Antibody Fv changes at the surface of a Mesorhizobium EthD protein

Target, an EthD domain-containing protein from Mesorhizobium: MARLVALYKTPKDVVAFDRYYVSTHIPLAKAIPGLRKYEISDGGVHSPGGASGYHLVATLYFDSVADIQAALASPEGRATAADLGNFADGGVELMLFETREV

Starting Fv: VH: EVTLKESGPALVKPTQTLTLTCTFSGFSLDDPSLGVGWIRQPPGKALEWLANIYSKDDKDYNPSLKNRLTISKDTSKNQVVLTMTNMDPVDTATYYCARIYWRWFDVWGQGTMVTVSS VL: DIQMTQSPSSLSASVGDRVTITCLASEDVFGFLAWYQQKPGKAPKLLIYAASSLQSGVPSRFSGSGSGTDYTLTISSLQPEDFATYYCQQALRPPWTFGGGTKVEIK

Backbone model:
Amino acid sequence: MARLVALYKTPKDVVAFDRYYVSTHIPLAKAIPGLRKYEISDGGVHSPGGASGYHLVATLYFDSVADIQAALASPEGRATAADLGNFADGGVELMLFETREV
Amino acid sequence: EVTLKESGPALVKPTQTLTLTCTFSGFSLDDPSLGVGWIRQPPGKALEWLANIYSKDDKDYNPSLKNRLTISKDTSKNQVVLTMTNMDPVDTATYYCARIYWRWFDVWGQGTMVTVSS
Amino acid sequence: DIQMTQSPSSLSASVGDRVTITCLASEDVFGFLAWYQQKPGKAPKLLIYAASSLQSGVPSRFSGSGSGTDYTLTISSLQPEDFATYYCQQALRPPWTFGGGTKVEIK
């Protein structure tokens, strides 16, 4: 089991971000091959030390890191990555990793 | 071991069409994470991307050269072919093919020098 | 088109020096950035992918860092075999653009 996690930093316009993300980016990302599950943060992204600096956290679930790499190489994955410039003006941090149950 | 090798003419006259073949081994373009791209480098100058082809036959072309470039693959021969029309002396360069893994050119061929002159 | 600007265009350094090369993208590339090494008369070689990941077989003295528009390649202790030209390249979206290169000369 593996995850692709996107940490979206606070954008210039949170209302515009949310509208675009839901109407345009989510549909693009749902087309990515091998995607098992797709979750986003509900409400604020909090830190015990104060403001987290993040507006939205997305978690995309895959069977393996190899499947994530194949997904990102696909036409759908390339289109989804290319779309980031249209709404993520605060920046985004992307990470992918294998998981194991402990 | 993954290898790629470029082949084609070393000399082309202006206005002619260049055809370059990339023959590779150690991988297959049936793998959805793989592709092959072409990059050129004029003598003493920077690298310039030309075109990519991916396992599902989807393609990217450099828009400044789009009307001149065609990329195709022959999976039975482990080959990728680049065709570039209307060659000009400014197109004189070393032409490389390279494997795309995920998004990166992770293995390159040795390159082939193409000179365009009358 | 995403333009990639490298600095410096050339540098000279001594064996053992720490060398840094900067790559500036005209827009956020979200970590979709690679570094290549090219020695005279040879093909480029991938060093760093995904901004900071070291390609297999590349010595650990090479490292990549950065985010947003600003990326850096660092050679922690320059060796004689590191004489080369270095290129950055964004892989966010086509056209897949390269920086102008940084030539590293050993004193």

The site comprises helical target residues from Gln69 to Gly85, a loop carrying Ala88, Asp89 and Gly91, and a strand carrying Val92 and Leu94. The heavy chain mainly covers Gln69 to Arg78, and the light chain covers Ala81 to Leu94. Antibody residues carry the prefix H: or L: and are numbered sequentially along each chain, while target residues have no prefix. All structures and outcomes here come from computation, not measurement. Each candidate is made from the running best and compared with it.

Candidate 1. L:W96L is computed to be favorable and becomes the running best. L:Trp96 in CDR-L3 only grazes Arg78, and leucine makes no lasting contact with the target. No new contact accounts for the gain, although removing a bulky ring may relieve crowding near Arg78.

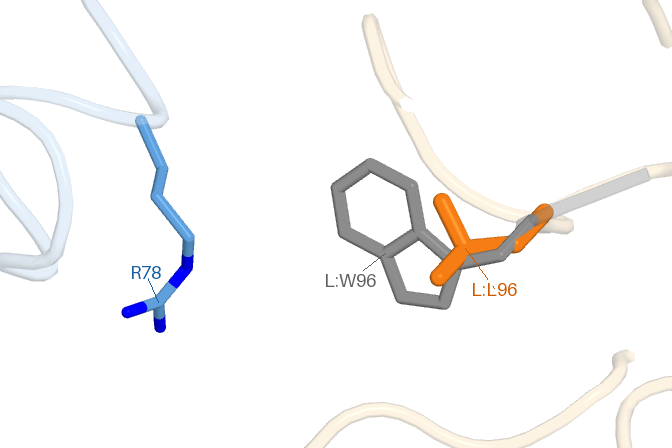
L:W96L beside Arg78, with the old side chain in gray, the new one in orange and the target in blue. In every panel, a dashed line is a polar contact in that particular model; a bond that most other predictions lack is treated as absent in the text.

Candidate 2. With H:Y54F, the modelled interaction gets weaker. Either ring at this CDR-H2 position rests against Arg78, but the hydrogen bond from H:Tyr101 to Gln69 disappears elsewhere. The hydroxyl of H:Tyr54 may therefore help indirectly to seat the heavy chain.

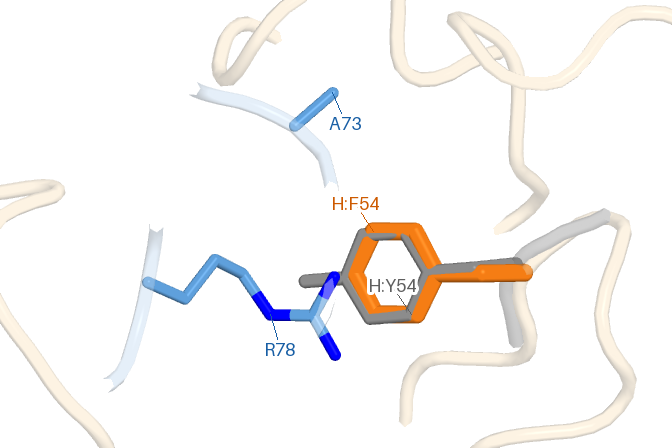
H:Y54F with target residues Ala73 and Arg78.

Candidate 3. H:D60E + H:R103Q + L:D28L strengthens the modelled interaction, and all three changes are carried forward. In CDR-H2, the longer H:Glu60 keeps the salt bridge to Arg78 and adds packing against it. In CDR-H3, H:Arg103 lies against Arg78 and hydrogen-bonds to the backbone of Leu72 and Gly77, whereas glutamine only brushes Leu72. In CDR-L1, L:Leu28 trades a marginal contact with Gly91 for packing against Asp89, and L:Phe30 gains Gly91. Removing like charges near Arg78 and Asp89 plausibly helps, but the contributions cannot be separated.

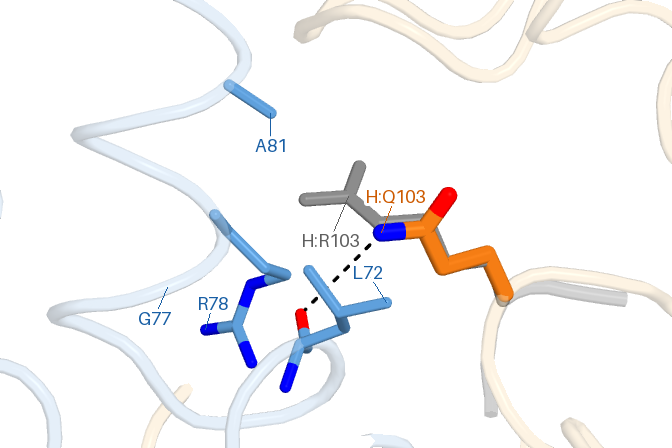
H:R103Q among target residues Leu72, Gly77, Arg78 and Ala81.

Candidate 4. L:L28D + L:G31R is computed to be strongly unfavorable. The restored L:Asp28 leaves Asp89 and only skims Ala88 and Gly91, while H:Glu60 loses its packing against Arg78. Neither L:Gly31 nor its replacement engages the target consistently. Repulsion between the aspartates is a possible cause, though the added arginine may also contribute.

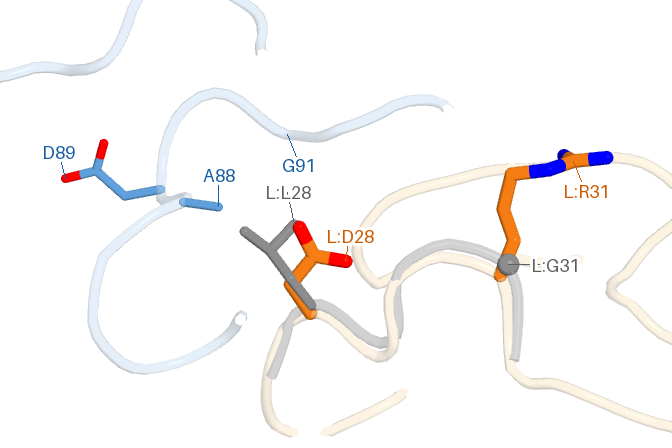
L:L28D + L:G31R near target residues Ala88, Asp89 and Gly91.

Candidate 5. The modelled interaction gets much weaker with H:S33E + H:E60W. In CDR-H1, glutamate keeps the serine's contact with Ala70 and also reaches Gln69. H:Trp60, however, cannot form the salt bridge and hardly meets Arg78. H:Pro32 also loses Ala70, and H:Trp102 loses target Leu96. The missing charge pair is a likely cost, but it is not tested alone.

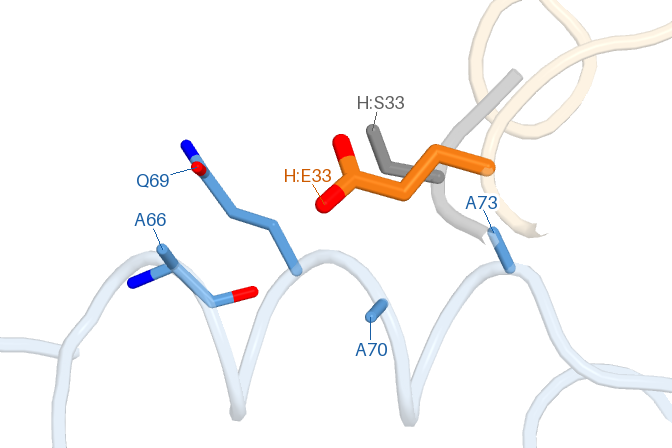
H:S33E with target residues Ala66, Gln69, Ala70 and Ala73.

Candidate 6. L:L28G is computed to be unfavorable. Glycine has no side chain to replace the leucine's packing against Asp89, and the position loses touch with the target. This single change suggests that L:Leu28 supplies useful contact, although added loop flexibility could also matter.

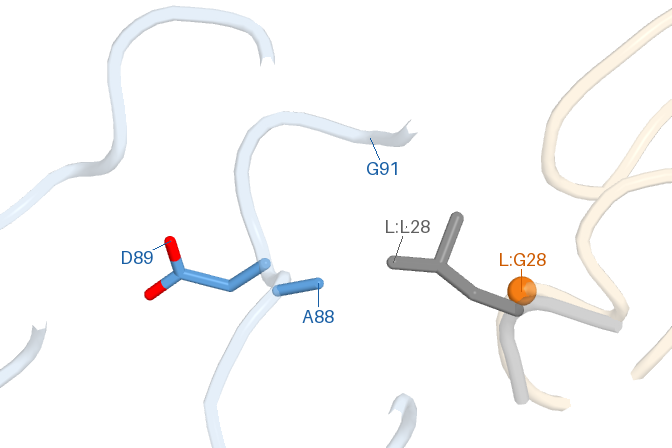
L:L28G opposite target loop residues Ala88, Asp89 and Gly91.

Candidate 7. H:Y54F + H:Y101F + L:L28I weakens the modelled interaction. Packing is preserved between H:Phe54 and Arg78 and between L:Ile28 and Asp89, but H:Phe101 in CDR-H3 lacks the hydroxyl that bonds to Gln69. Because H:Y54F is already unfavorable alone, the cost of the other two changes is uncertain.

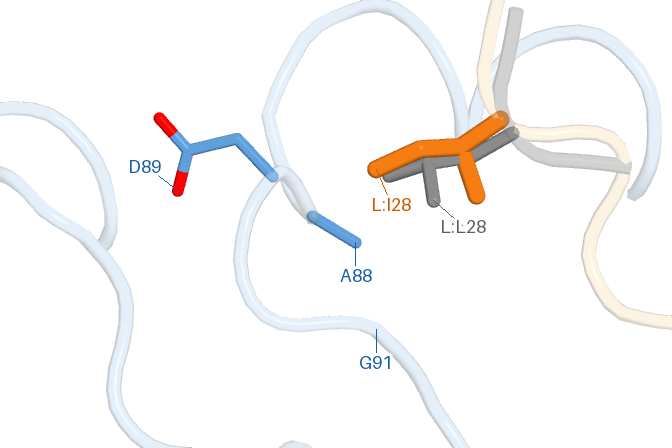
L:L28I with target residues Ala88, Asp89 and Gly91.

Candidate 8. For H:D58Q + H:E60W, the computed result is strongly unfavorable. In the running best, both CDR-H2 acids form salt bridges with Arg78, and H:Asp58 also lies against Pro75. The candidate cannot be placed reliably on the target, so its contacts are unknown. Removing both charge partners of Arg78 is a reasonable explanation.

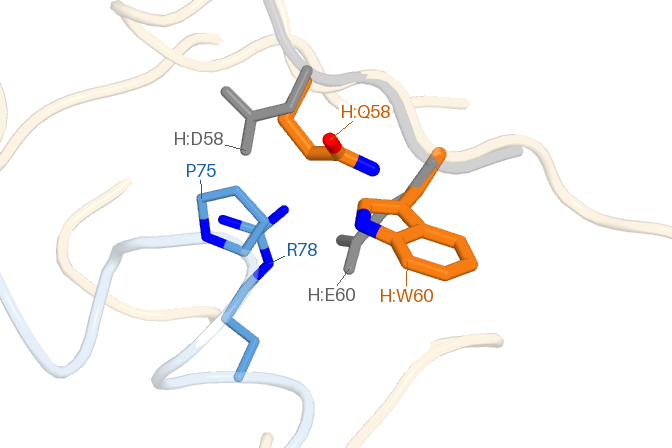
H:D58Q + H:E60W laid onto the earlier design's pose, with target residues Pro75 and Arg78.

Candidate 9. With L:L28N + L:L92V, the modelled interaction gets much weaker. Packing between L:Leu28 and Asp89 gives way to glancing contacts with Ala88, Asp89 and Gly91. In CDR-L3, L:Leu92 sits against Ala82, whereas the shorter valine scarcely reaches Ala81 and Ala82. Looser packing at either position could underlie the loss.

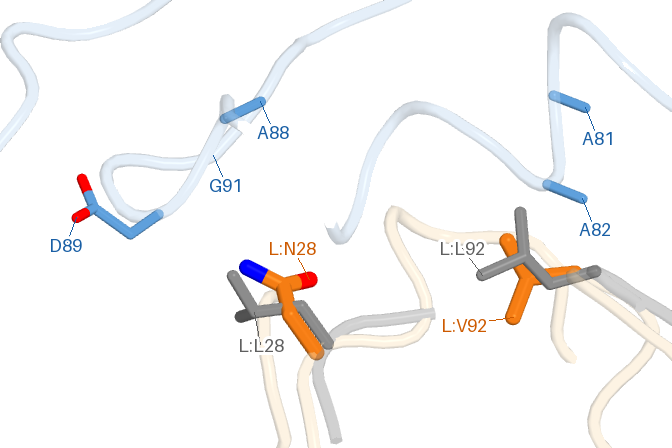
L:L28N + L:L92V with target residues Ala81, Ala82, Ala88, Asp89 and Gly91.

Candidate 10. H:S33L + L:F30V + L:F32E is computed to be highly unfavorable. Beforehand, H:Ser33 meets Ala70, L:Phe30 covers Leu84, Gly85, Ala88, Gly91 and Val92, and L:Phe32 covers Ala81 and Leu94. No dependable arrangement emerges afterward. A small valine and a charged glutamate probably suit this largely nonpolar patch less well than the two CDR-L1 rings, though H:S33L may share responsibility.

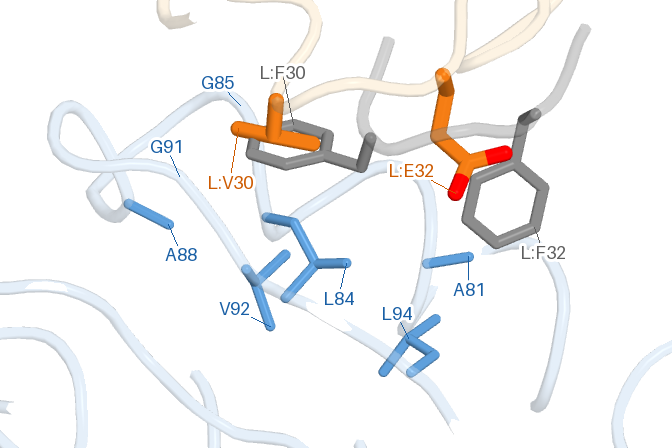
L:F30V + L:F32E with target residues including Ala81, Leu84, Val92 and Leu94.

Candidate 11. H:Y54F + H:D58E + L:L28D makes the modelled interaction much weaker. The original residues contact Arg78, Pro75 and Asp89, but the new complex is too uncertain to interpret. H:D58E keeps its charge while adding length, and its effect cannot be separated from those of two changes already seen in unfavorable candidates.

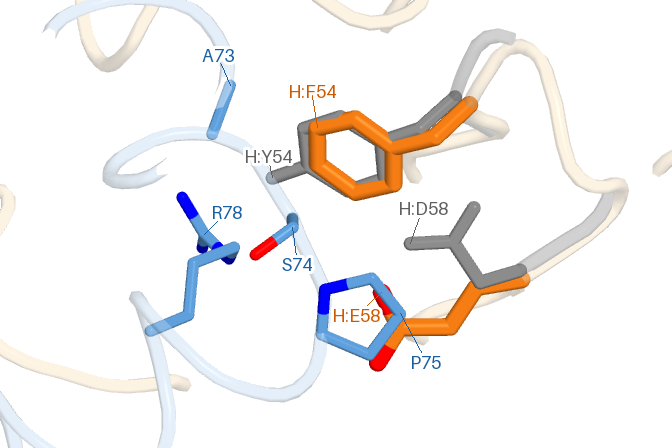
H:D58E + H:Y54F beside target residues Ala73, Ser74, Pro75 and Arg78.

Candidate 12. H:I100L + H:Y101P is computed to be favorable, and both changes enter the running best. Neither H:Ile100 nor H:Leu100 holds a target contact, and proline gives up the tyrosine's hydrogen bond to Gln69 without replacing it. The neighboring H:Trp102 exchanges Gln69 and target Leu96 for Arg78 and Ala81, while H:Ser33 gains Gln69. The pair may reshape CDR-H3 so that the tryptophan fits the helical surface better.

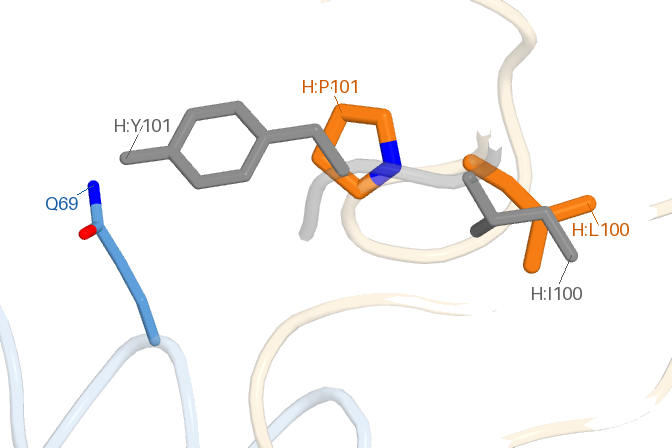
H:I100L + H:Y101P near target residue Gln69.

Candidate 13. With H:D58Q alone, the modelled interaction gets much weaker. Glutamine retains the packing against Pro75, but its neutral amide cannot keep the salt bridge to Arg78. This is the most direct evidence that the charge of H:Asp58 matters, even with H:Glu60 still present.

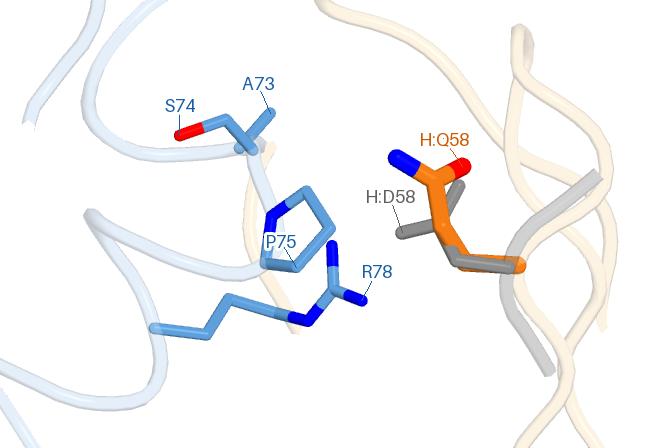
H:D58Q with target residues Ala73, Ser74, Pro75 and Arg78.

Candidate 14. H:Y54Q + L:L28R is computed to be strongly unfavorable. The changes replace the ring against Arg78 and the leucine against Asp89 with flexible polar side chains, and the resulting placement is unreliable. Arginine could in principle pair with Asp89, but nothing here shows that it does.

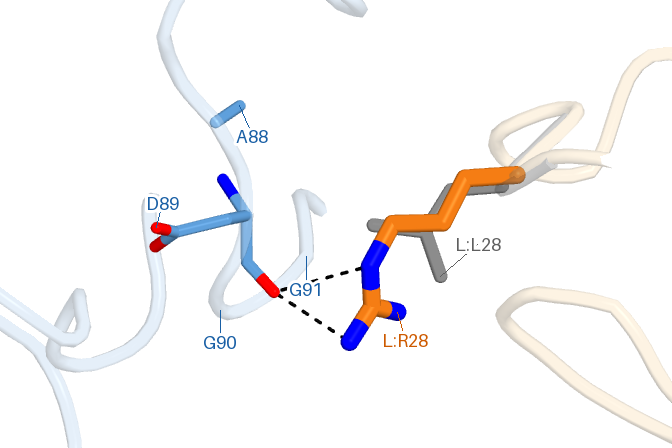
L:L28R beside the target loop from Ala88 to Gly91.

Candidate 15. The modelled interaction becomes far weaker with H:Q103W. In the running best, H:Gln103 now rests against Arg78. Tryptophan contacts Leu72, Arg78 and Ala81 and hydrogen-bonds to the Leu72 backbone. In addition, H:Trp102 regains target Leu96, and the L:Ala91 backbone bonds to Arg78. However, H:Tyr54 shifts from Arg78 to Ala73, H:Ser33 loses Gln69, and the salt bridge from H:Asp58 to Arg78 breaks. The large ring appears to gain its contacts by disrupting a more valuable arrangement around Arg78.

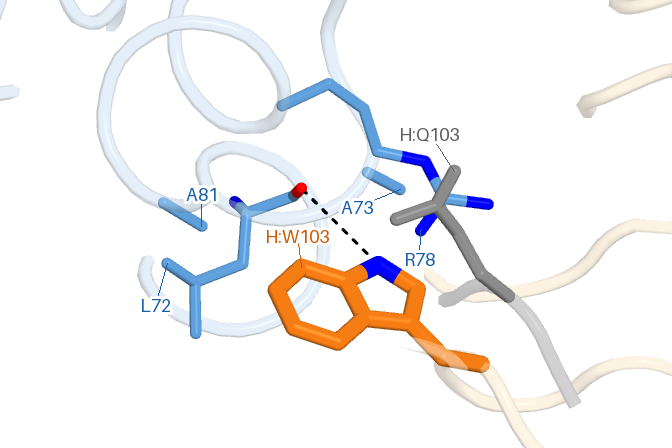
H:Q103W among target residues Leu72, Ala73, Arg78 and Ala81.

Candidate 16. H:Y54E is computed to be highly unfavorable. The tyrosine lies against Arg78, whereas the glutamate candidate has no trustworthy docked structure. Another acid near this arginine evidently does not substitute for the aromatic side chain.

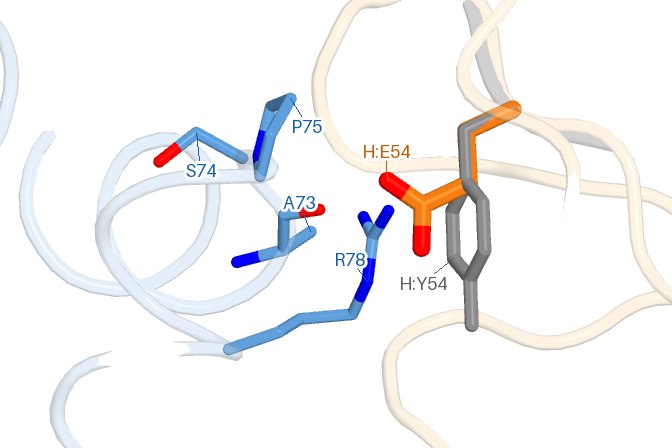
H:Y54E laid onto the earlier design's pose, with target residues Ala73, Ser74, Pro75 and Arg78.

Candidate 17. H:Y54E + H:W102L + L:L28Y greatly weakens the modelled interaction. In the running best, H:Tyr54 meets Arg78, H:Trp102 spans Leu72, Arg78 and Ala81, and L:Leu28 meets Asp89. The new contacts cannot be assigned with confidence. Since H:Y54E alone causes a large loss, little can be concluded about the other changes.

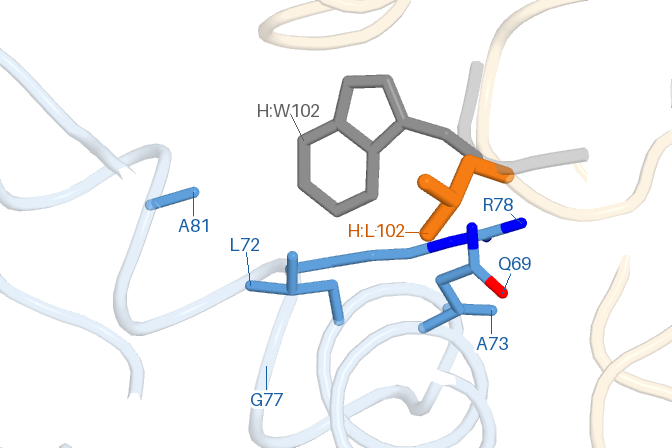
H:W102L with target residues including Gln69, Leu72, Arg78 and Ala81.

Candidate 18. The computed effect of H:Y54I is strongly unfavorable. Isoleucine contacts Arg78 as tyrosine does, so the contacts alone do not explain the result. A flat ring may suit the planar guanidinium group better than a branched chain, consistent with the milder loss for phenylalanine.

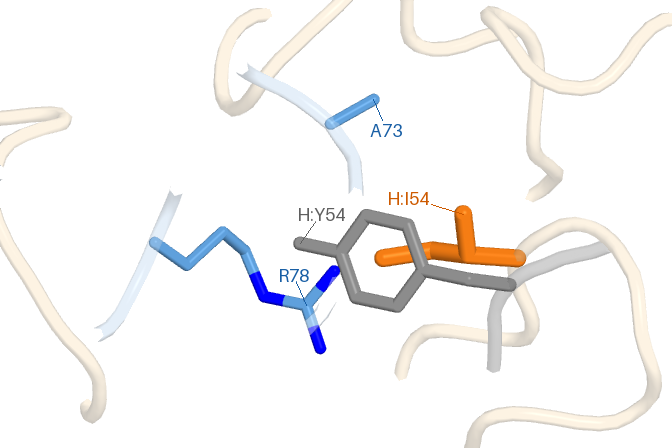
H:Y54I beside target residues Ala73 and Arg78.

The best design overall is candidate 12, which carries H:D60E + H:I100L + H:Y101P + H:R103Q + L:D28L + L:W96L. Its modelled interaction is much stronger than that of the starting Fv, and its interface is predicted with confidence.

Final Fv: VH: EVTLKESGPALVKPTQTLTLTCTFSGFSLDDPSLGVGWIRQPPGKALEWLANIYSKDDKEYNPSLKNRLTISKDTSKNQVVLTMTNMDPVDTATYYCARLPWQWFDVWGQGTMVTVSS VL: DIQMTQSPSSLSASVGDRVTITCLASELVFGFLAWYQQKPGKAPKLLIYAASSLQSGVPSRFSGSGSGTDYTLTISSLQPEDFATYYCQQALRPPLTFGGGTKVEIK

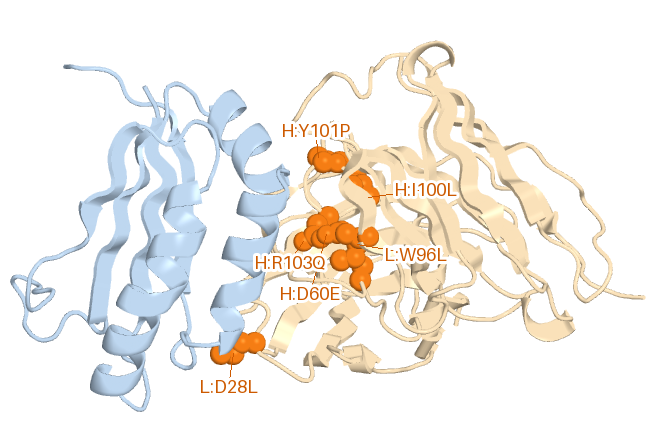
The whole final complex, with the target in pale blue, the Fv in pale orange and the side chains that differ from the start as orange spheres.

The predictions favor a binder that surrounds Arg78 with acids and aromatic rings. H:Asp58 and H:Glu60 supply the salt bridges, while H:Tyr54 and H:Trp102 supply packing. Single changes support H:Asp58 and H:Tyr54 most clearly, and tyrosine is preferred to phenylalanine, isoleucine and glutamate. Nearby, the predictions favor moderate size, with H:Gln103 and L:Leu96 each preferred to tryptophan. H:Leu100 and H:Pro101 help as a pair, probably through loop shape.

On the light chain, the predictions favor nonpolar coverage: L:Leu28 against Asp89, L:Phe30 and L:Phe32 over the patch around Leu84, Val92 and Leu94, and L:Leu92 beside Ala81. The evidence for the two phenylalanines and L:Leu92 comes only from combined changes. The predictions argue against shrinking these side chains or making them polar, neutralizing the partners of Arg78, and adding bulk that gains contacts at the expense of the H:Asp58 salt bridge.